Target, the Pcc1-like subunit of the Methanosalsum KEOPS complex (possibly a single domain of it): MELTSRSIFEISDNSIARYIYDTLLPEIETPVSDRSNVMLFLEDNTLIMTVQSSDIISMRSALNTWLRLIAISYEIFNKLEADSALEI

Starting binder, a nanobody: EVQLVESGGGLVQAGGSLGLSCSASGLTFSRYYMGWYRQAPGKQREFVARIANAGYPHYADTVKGRFTISRDNAKNTVYLQMNSLKPEDTAVYYCSSQNVYFEQYWGQGTLVTVSS

Folding the sequences together gives this model.
């Protein structure tokens, strides 16, 4: 493994950060490929994703996959919160 | 200096239970994944369980439903509760920690023997 990346997300709402963490961890813990490893860390409101891969192509693929899932999870949580606020 | 010290190993009858613990020092414990691996005589070290820094657990298929990993960040300690033990669970159990840079540290191991 020769390439490592670290993506840091400072999220203002701890509930969103926790939601993303809890939602993605089961997916990350399932082996995706022998060419890359992914870990996800949560410190208060800070979500840290680390990727280790054997080459730049695998790194790009892993980043595209996981960054997209983070963004989707963020959007889903915000939609649910907005809908709940409108109901009351 | 990072130090991981396992305890709780011993001899237990098949079907019994045993709790392991691992005390960590020289690290910011809440920033680490903690885990357990085991090595039976003549075999390669194999994954048992891992717990993410904020508490999400993951288990090897061979131990799901029988083993429970947990952590106490205030005590810098990770635990492995082993129930319904089988002779196949006999091994040296190693505590492991891993940080955001994929740096991994190991304890010296504790022997678990499950007799029939």
């Amino acid at each position: 493994m020769e390439l490592t990346s670290r993506s840091i997300f400072e999220i203002s709402d701890n509930s969103i950060a926790r939601y993303i963490y809890d939602t993605l961890l089961p997916e990350i813990e399932t082996p995706v490929s022998d060419r890359s490893n992914v870990m996800l860390f949560l410190e208060d409101n800070t979500l840290i994703m680390t990727v280790q891969s054997s080459d730049i192509i695998s790194m790009r693929s892993a980043l595209n996959t996981w960054l997209r899932l983070i963004a989707i999870s963020y959007e889903i949580f915000n939609k649910l919160e907005a809908d709940s606020a409108l109901e009351i | 200096e990072v130090q991981l010290v396992e305890s709780g190993g011993g001899l237990v009858q098949a079907g019994g239970s045993l709790g392991l613990s691992c005390s960590a020092s020289g690290l910011t414990f809440s920033r680490y994944y903690m885990g357990w691996y085991r090595q039976a005589p003549g075999k390669q070290r194999e994954f048992v369980a891992r717990i993410a820094n904020a508490g999400y657990p993951h288990y090897a298929d061979t131990v799901k439903g029988r083993f429970t990993i947990s952590r106490d960040n205030a005590k810098n300690t990770v635990y492995l509760q082993m129930n319904s033990l089988k002779p196949e669970d006999t091994a040296v159990y190693y505590c492991s920690s891993q940080n955001v840079y994929f740096e991994q540290y190991w304890g010296q191991g504790t022997l678990v023997t499950v007799s029939s």

The site on the target spans helical residues R18, Y21, L25, P26 and E29 and a strand surface that includes T4, R6, N37 to E43, I48 and T50 to Q52. Numbering runs sequentially along each chain, with no antibody scheme. Every structure here is a computed model, and every binding outcome is a prediction rather than a measurement. The starting nanobody is the first running best.

## Trial 1

Q: Binder V100, in CDR3, rests against the target's F41. What does V100P do?

A: Predicted affinity is essentially unchanged, and the mutation is not kept. Proline still meets target F41 and also reaches I48. Elsewhere the binder gains hydrogen bonds but loses some packing and its salt bridge to target E43, changes that may cancel out.

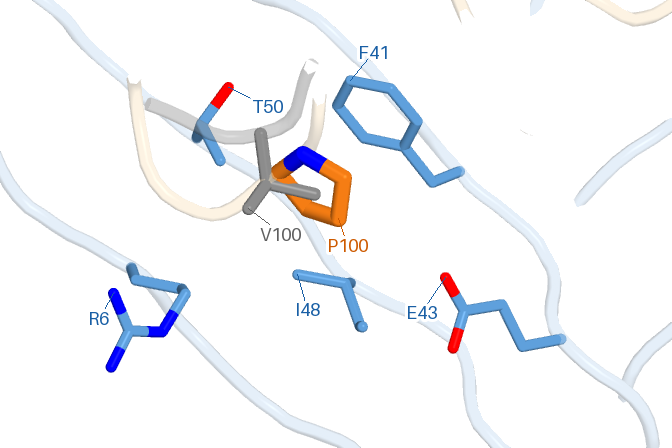
V100P beside target F41 and I48, with the old side chain in gray, the new one in orange and target residues in blue. Each close-up shows one of several predicted models, with close polar atoms joined by dashes; some don't hold up in repeat predictions, and the text doesn't count them.

## Trial 2

Q: Binder N53, in CDR2, touches target F41 and hydrogen-bonds to Y21 and the L42 backbone. How does N53K fare?

A: It is expected to reduce affinity sharply and is discarded. The model cannot place the variant with confidence. Lysine is longer, charged and unable to accept a side-chain hydrogen bond, so it probably cannot replace the compact amide.

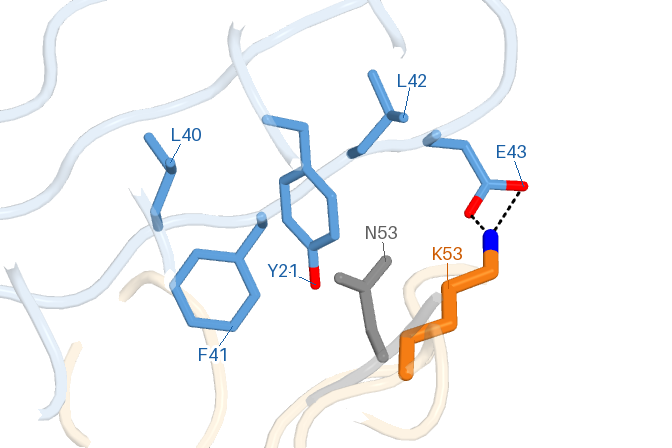
N53K with target Y21, F41 and L42.

## Trial 3

Q: In the binder's CDR3, N99 grazes target M39 and F41, V100 contacts F41, and F102 covers T4, M39, T50, V51 and Q52. What follows from N99E, V100A and F102T together?

A: Predicted affinity decreases, so the running best stands. No reliable binding geometry emerges. Shrinking two hydrophobic side chains while adding a charge may weaken the loop's hold, but the three effects cannot be separated.

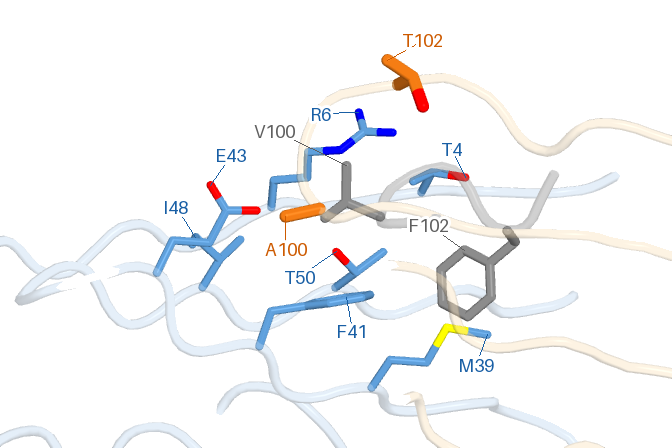
V100A and F102T with target T4, M39, F41 and T50.

## Trial 4

Q: Binder R31, in CDR1, forms a salt bridge with target E43. What is the effect of R31Q?

A: It is expected to make little difference and is not carried forward. Glutamine only brushes target F41 and E43, while hydrogen bonds come and go elsewhere. The salt bridge seems dispensable, as ion pairs exposed to water often are.

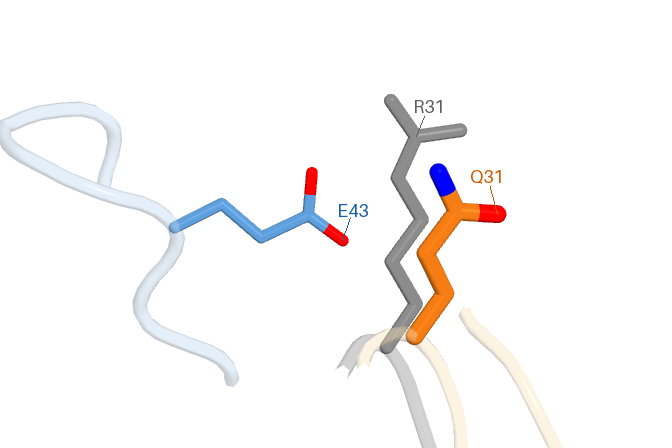
R31Q near target E43.

## Trial 5

Q: Binder A52, in CDR2, lies against L25 of the target's helix. What happens with A52L?

A: The mutation is expected to hurt badly and is dropped. The modelled complex is too uncertain to show new contacts. Alanine's methyl group likely fills the available room, leaving leucine to crowd the helix.

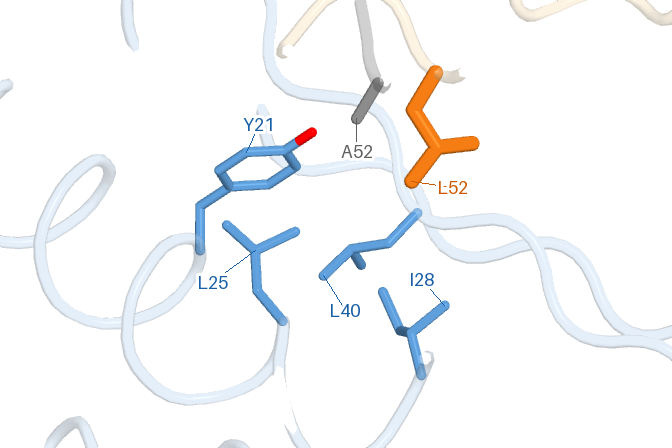
A52L with target Y21, L25, I28 and L40.

## Trial 6

Q: Binder F102 spreads over target T4, M39 and T50 to Q52. How does F102I compare?

A: Predicted affinity decreases, and phenylalanine stays. The variant has no dependable placement on the target. Isoleucine is hydrophobic too, but its smaller, branched shape probably covers the strands less well than a flat ring.

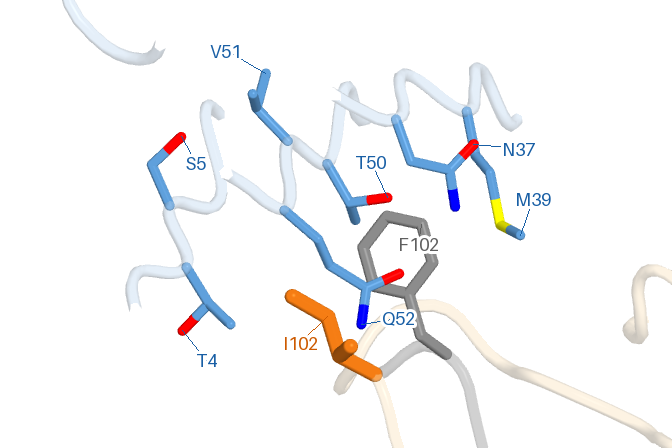
F102I with target T4, M39, T50 and Q52.

## Trial 7

Q: Binder R50, in CDR2, makes a salt bridge to target E29. What does R50N do?

A: It is expected to enhance affinity and becomes the running best. Asparagine makes only a glancing contact with target M39. Binder F47 now meets target T30 and P31, and binder H58 hydrogen-bonds to the target's L25 backbone, although the salt bridge to target E43 and some other contacts vanish. Removing the long arginine may let this side of the nanobody settle more comfortably.

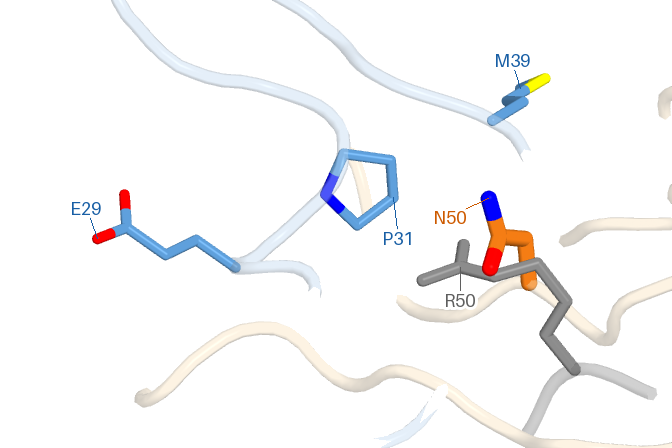
R50N with target E29, P31 and M39.

## Trial 8

Q: Binder N50 skims target M39, binder H58 hydrogen-bonds to the target's L25 backbone, and binder Q98 contacts target M39 and hydrogen-bonds to Q52. What comes of N50R, H58S and Q98L?

A: Predicted affinity decreases steeply, and the set is rejected. The model finds no convincing complex. N50R alone would merely restore the starting design, so H58S, Q98L or both probably add to the loss, perhaps by giving up hydrogen bonds.

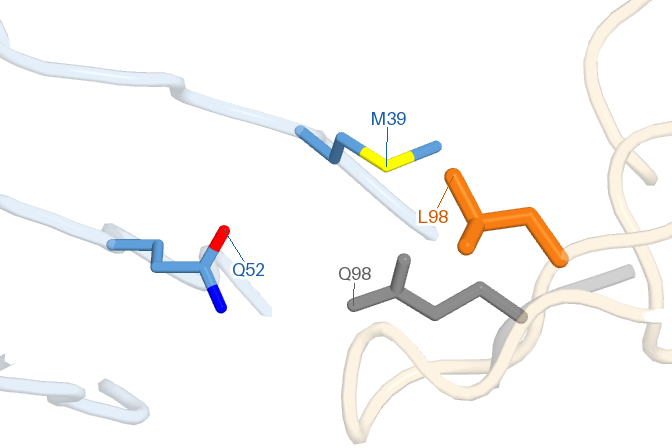
Q98L with target M39 and Q52.

## Trial 9

Q: Binder Y33, in CDR1, lies along target M39, L40 and F41 and hydrogen-bonds to the L40 backbone. What is the result of Y33V?

A: A large drop in affinity is predicted, and tyrosine remains. The variant cannot be positioned reliably. Valine has neither the ring nor the hydroxyl, so it likely forfeits both the packing and the hydrogen bond.

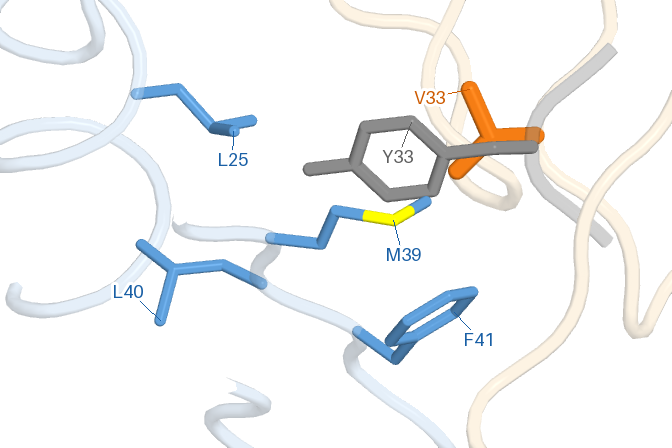
Y33V with target L25, M39, L40 and F41.

## Trial 10

Q: In the running best, binder F102 contacts target T4, T50 and Q52. What does F102T do by itself?

A: It is expected to hurt and is not kept. Threonine reaches the same target residues, while binder N53 loses touch with target F41, binder V100 leaves target R6, and the salt bridge to target E43 returns. As with isoleucine, the smaller side chain presumably buries less surface than the ring.

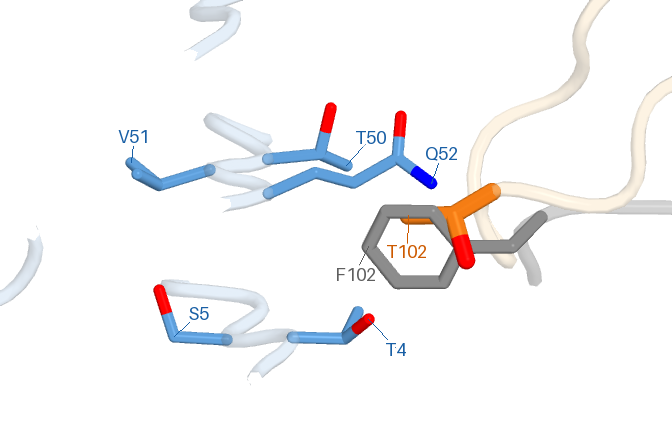
F102T with target T4, T50 and Q52.

## Trial 11

Q: Binder Y56, in CDR2, sits against the target's L25 and P26. How does Y56W fare?

A: It is expected to reduce affinity, so tyrosine stays. Tryptophan keeps the same partners. Binder F47 slips off target P31 while binder F102 picks up target M39. These small shifts do not clearly explain the decline.

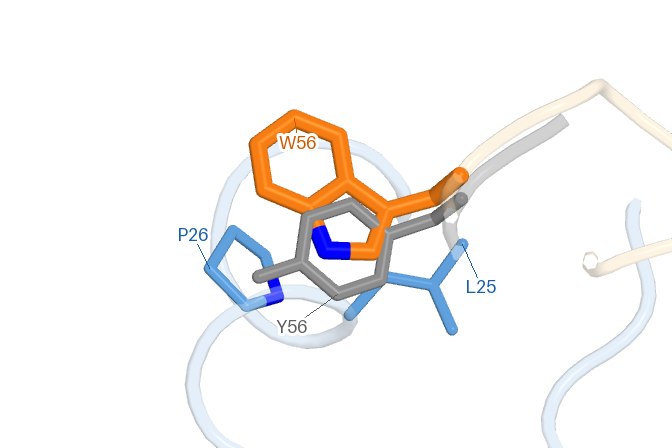
Y56W with target L25 and P26.

## Trial 12

Q: Binder Y33 lies along target M39 to F41 and hydrogen-bonds to the L40 backbone. Binder A52 meets target L25, and binder N53 touches target F41 and bonds to the L42 backbone. What do Y33W, A52W and N53M do together?

A: They are expected to hurt severely, and none is retained. No trustworthy arrangement is found. Crowding and lost hydrogen bonds are plausible causes, but no one mutation can be singled out.

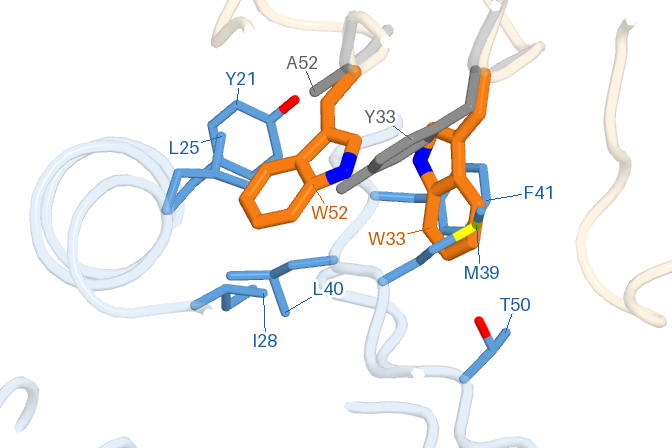
Y33W and A52W laid onto the earlier design's pose, with target Y21, L25, M39, L40 and F41.

## Trial 13

Q: Binder Y33 contacts target M39 to F41, with a hydrogen bond to the L40 backbone. What happens with Y33F?

A: Predicted affinity decreases sharply, and the running best is unchanged. The model is unsure where this variant sits. Phenylalanine differs only in lacking the hydroxyl, so this result, together with Y33V, suggests that the hydrogen bond is a key anchor.

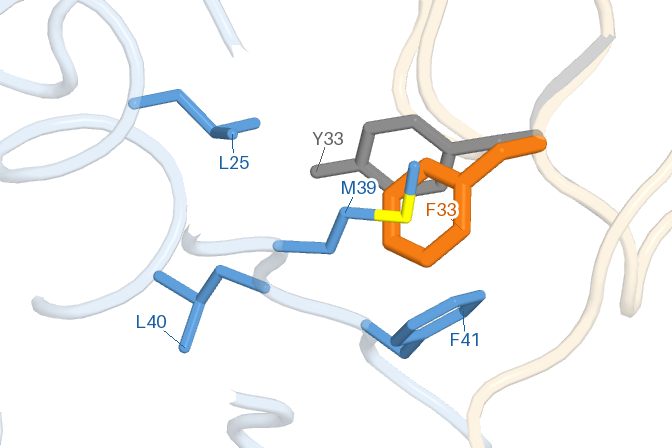
Y33F laid onto the earlier design's pose, with target L25, M39, L40 and F41.

## Trial 14

Q: Binder R31 now touches target E43 without a salt bridge. What is the effect of R31K?

A: It is expected to help, and this design becomes the running best. Lysine only grazes target F41 and E43. Binder F47, N53 and V100 each lose a contact and nothing is gained, so the contacts leave the improvement unexplained.

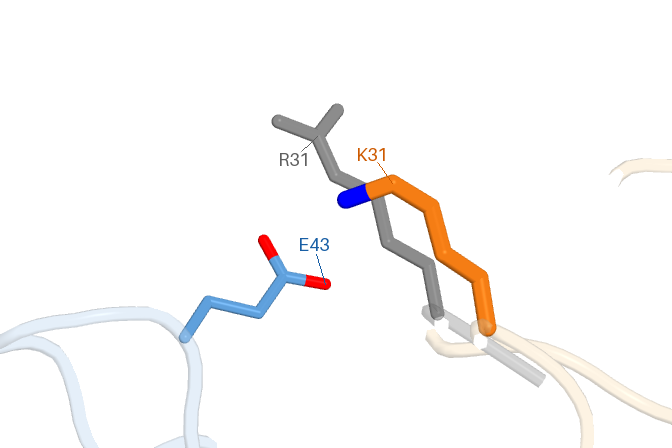
R31K near target E43.

## Trial 15

Q: Binder Q98 contacts target M39 and hydrogen-bonds to Q52. Binder V100 meets target F41 and I48, and binder F102 covers target T4, S5, T50 and Q52. What follows from Q98I, V100N and F102W?

A: Predicted affinity increases, and all three enter the running best. Isoleucine stays against target M39 without the hydrogen bond. Asparagine keeps target F41 and I48 and adds a backbone hydrogen bond with T50. Tryptophan spans target T4, N37 to M39 and T50 to Q52, and also hydrogen-bonds to T50. Binder N53 regains target F41 and the L42 backbone, while binder F47 and H58 lose contacts around target P31. Broader coverage of the strands may explain the gain, though the credit belongs to the set.

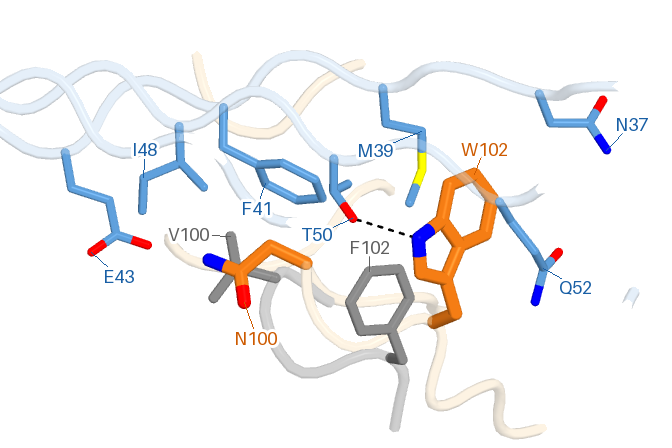
F102W and V100N with target N37, M39, F41, I48, T50 and Q52.

## Trial 16

Q: Binder Y101, in CDR3, leans on the target's R6. What does Y101P do?

A: It is expected to reduce affinity greatly and is discarded. No binding mode stands out as credible. Proline removes an aromatic face suited to arginine and restricts the backbone, which may displace its neighbours in the loop.

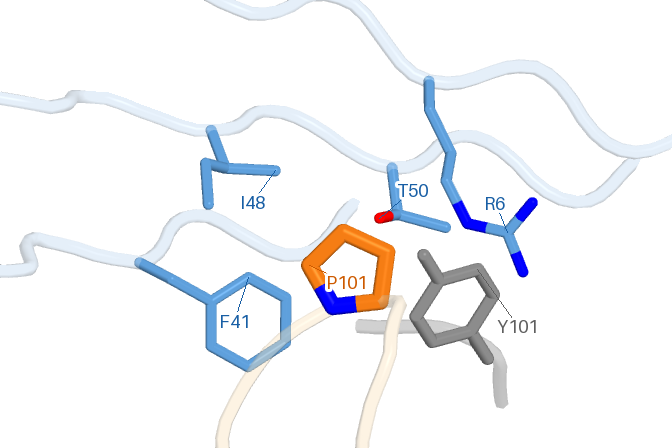
Y101P with target R6, F41, I48 and T50.

## Trial 17

Q: Binder N53 touches target F41 and hydrogen-bonds to Y21 and the L42 backbone. Binder G55 brushes target Y21, and binder Y101 rests on target R6. How do N53D, G55K and Y101I fare?

A: Together they are expected to hurt heavily, and the running best stands. The complex is too uncertain for its contacts to be read. Aspartate lacks the amide donor, lysine may strain a glycine turn, and isoleucine lacks the ring. Any of these could contribute.

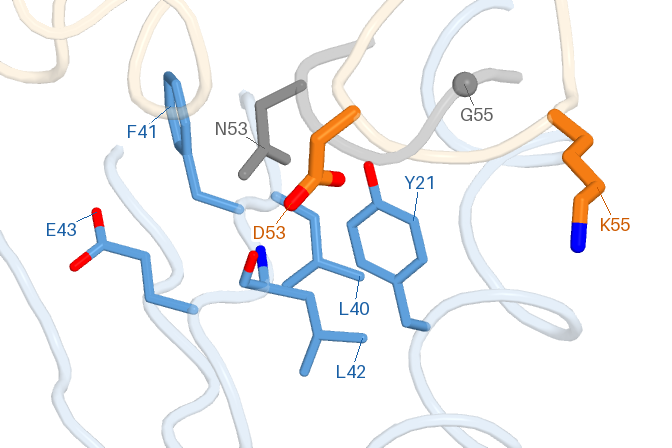
N53D and G55K laid onto the earlier design's pose, with target Y21, F41, L42 and E43.

## What the predictions favor

The overall best comes from trial 15 and carries R31K, R50N, Q98I, V100N and F102W. Its predicted affinity is far above that of the starting nanobody, and its modelled interface is moderately confident.

Final sequence: EVQLVESGGGLVQAGGSLGLSCSASGLTFSKYYMGWYRQAPGKQREFVANIANAGYPHYADTVKGRFTISRDNAKNTVYLQMNSLKPEDTAVYYCSSINNYWEQYWGQGTLVTVSS

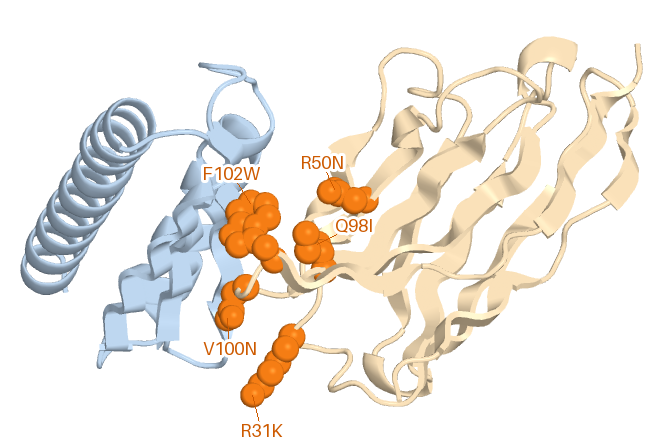
The final complex, with the target in pale blue, the binder in pale orange and side chains that differ from the start as orange spheres.

In the middle of the site, the predictions favor precise hydrogen bonding: binder Y33 to the target's L40 backbone, and binder N53 to target Y21 and the L42 backbone. Against the helix, they favor a small residue at binder position 52, next to target L25, and tyrosine over tryptophan at binder position 56.

On the strands, they favor a broad aromatic at binder position 102, covering target T4, T50 and Q52, with tryptophan supported only in combination with binder I98 and N100. Binder position 100 accepts varied side chains, while binder Y101 is best left against target R6.

Salt bridges to target E29 and E43 appear unnecessary, and asparagine at binder position 50 and lysine at 31 are both preferred to arginine. The changes to avoid in the binder are removing the Y33 hydroxyl, enlarging A52, putting lysine at 53 or proline at 101, and shrinking the ring at 102.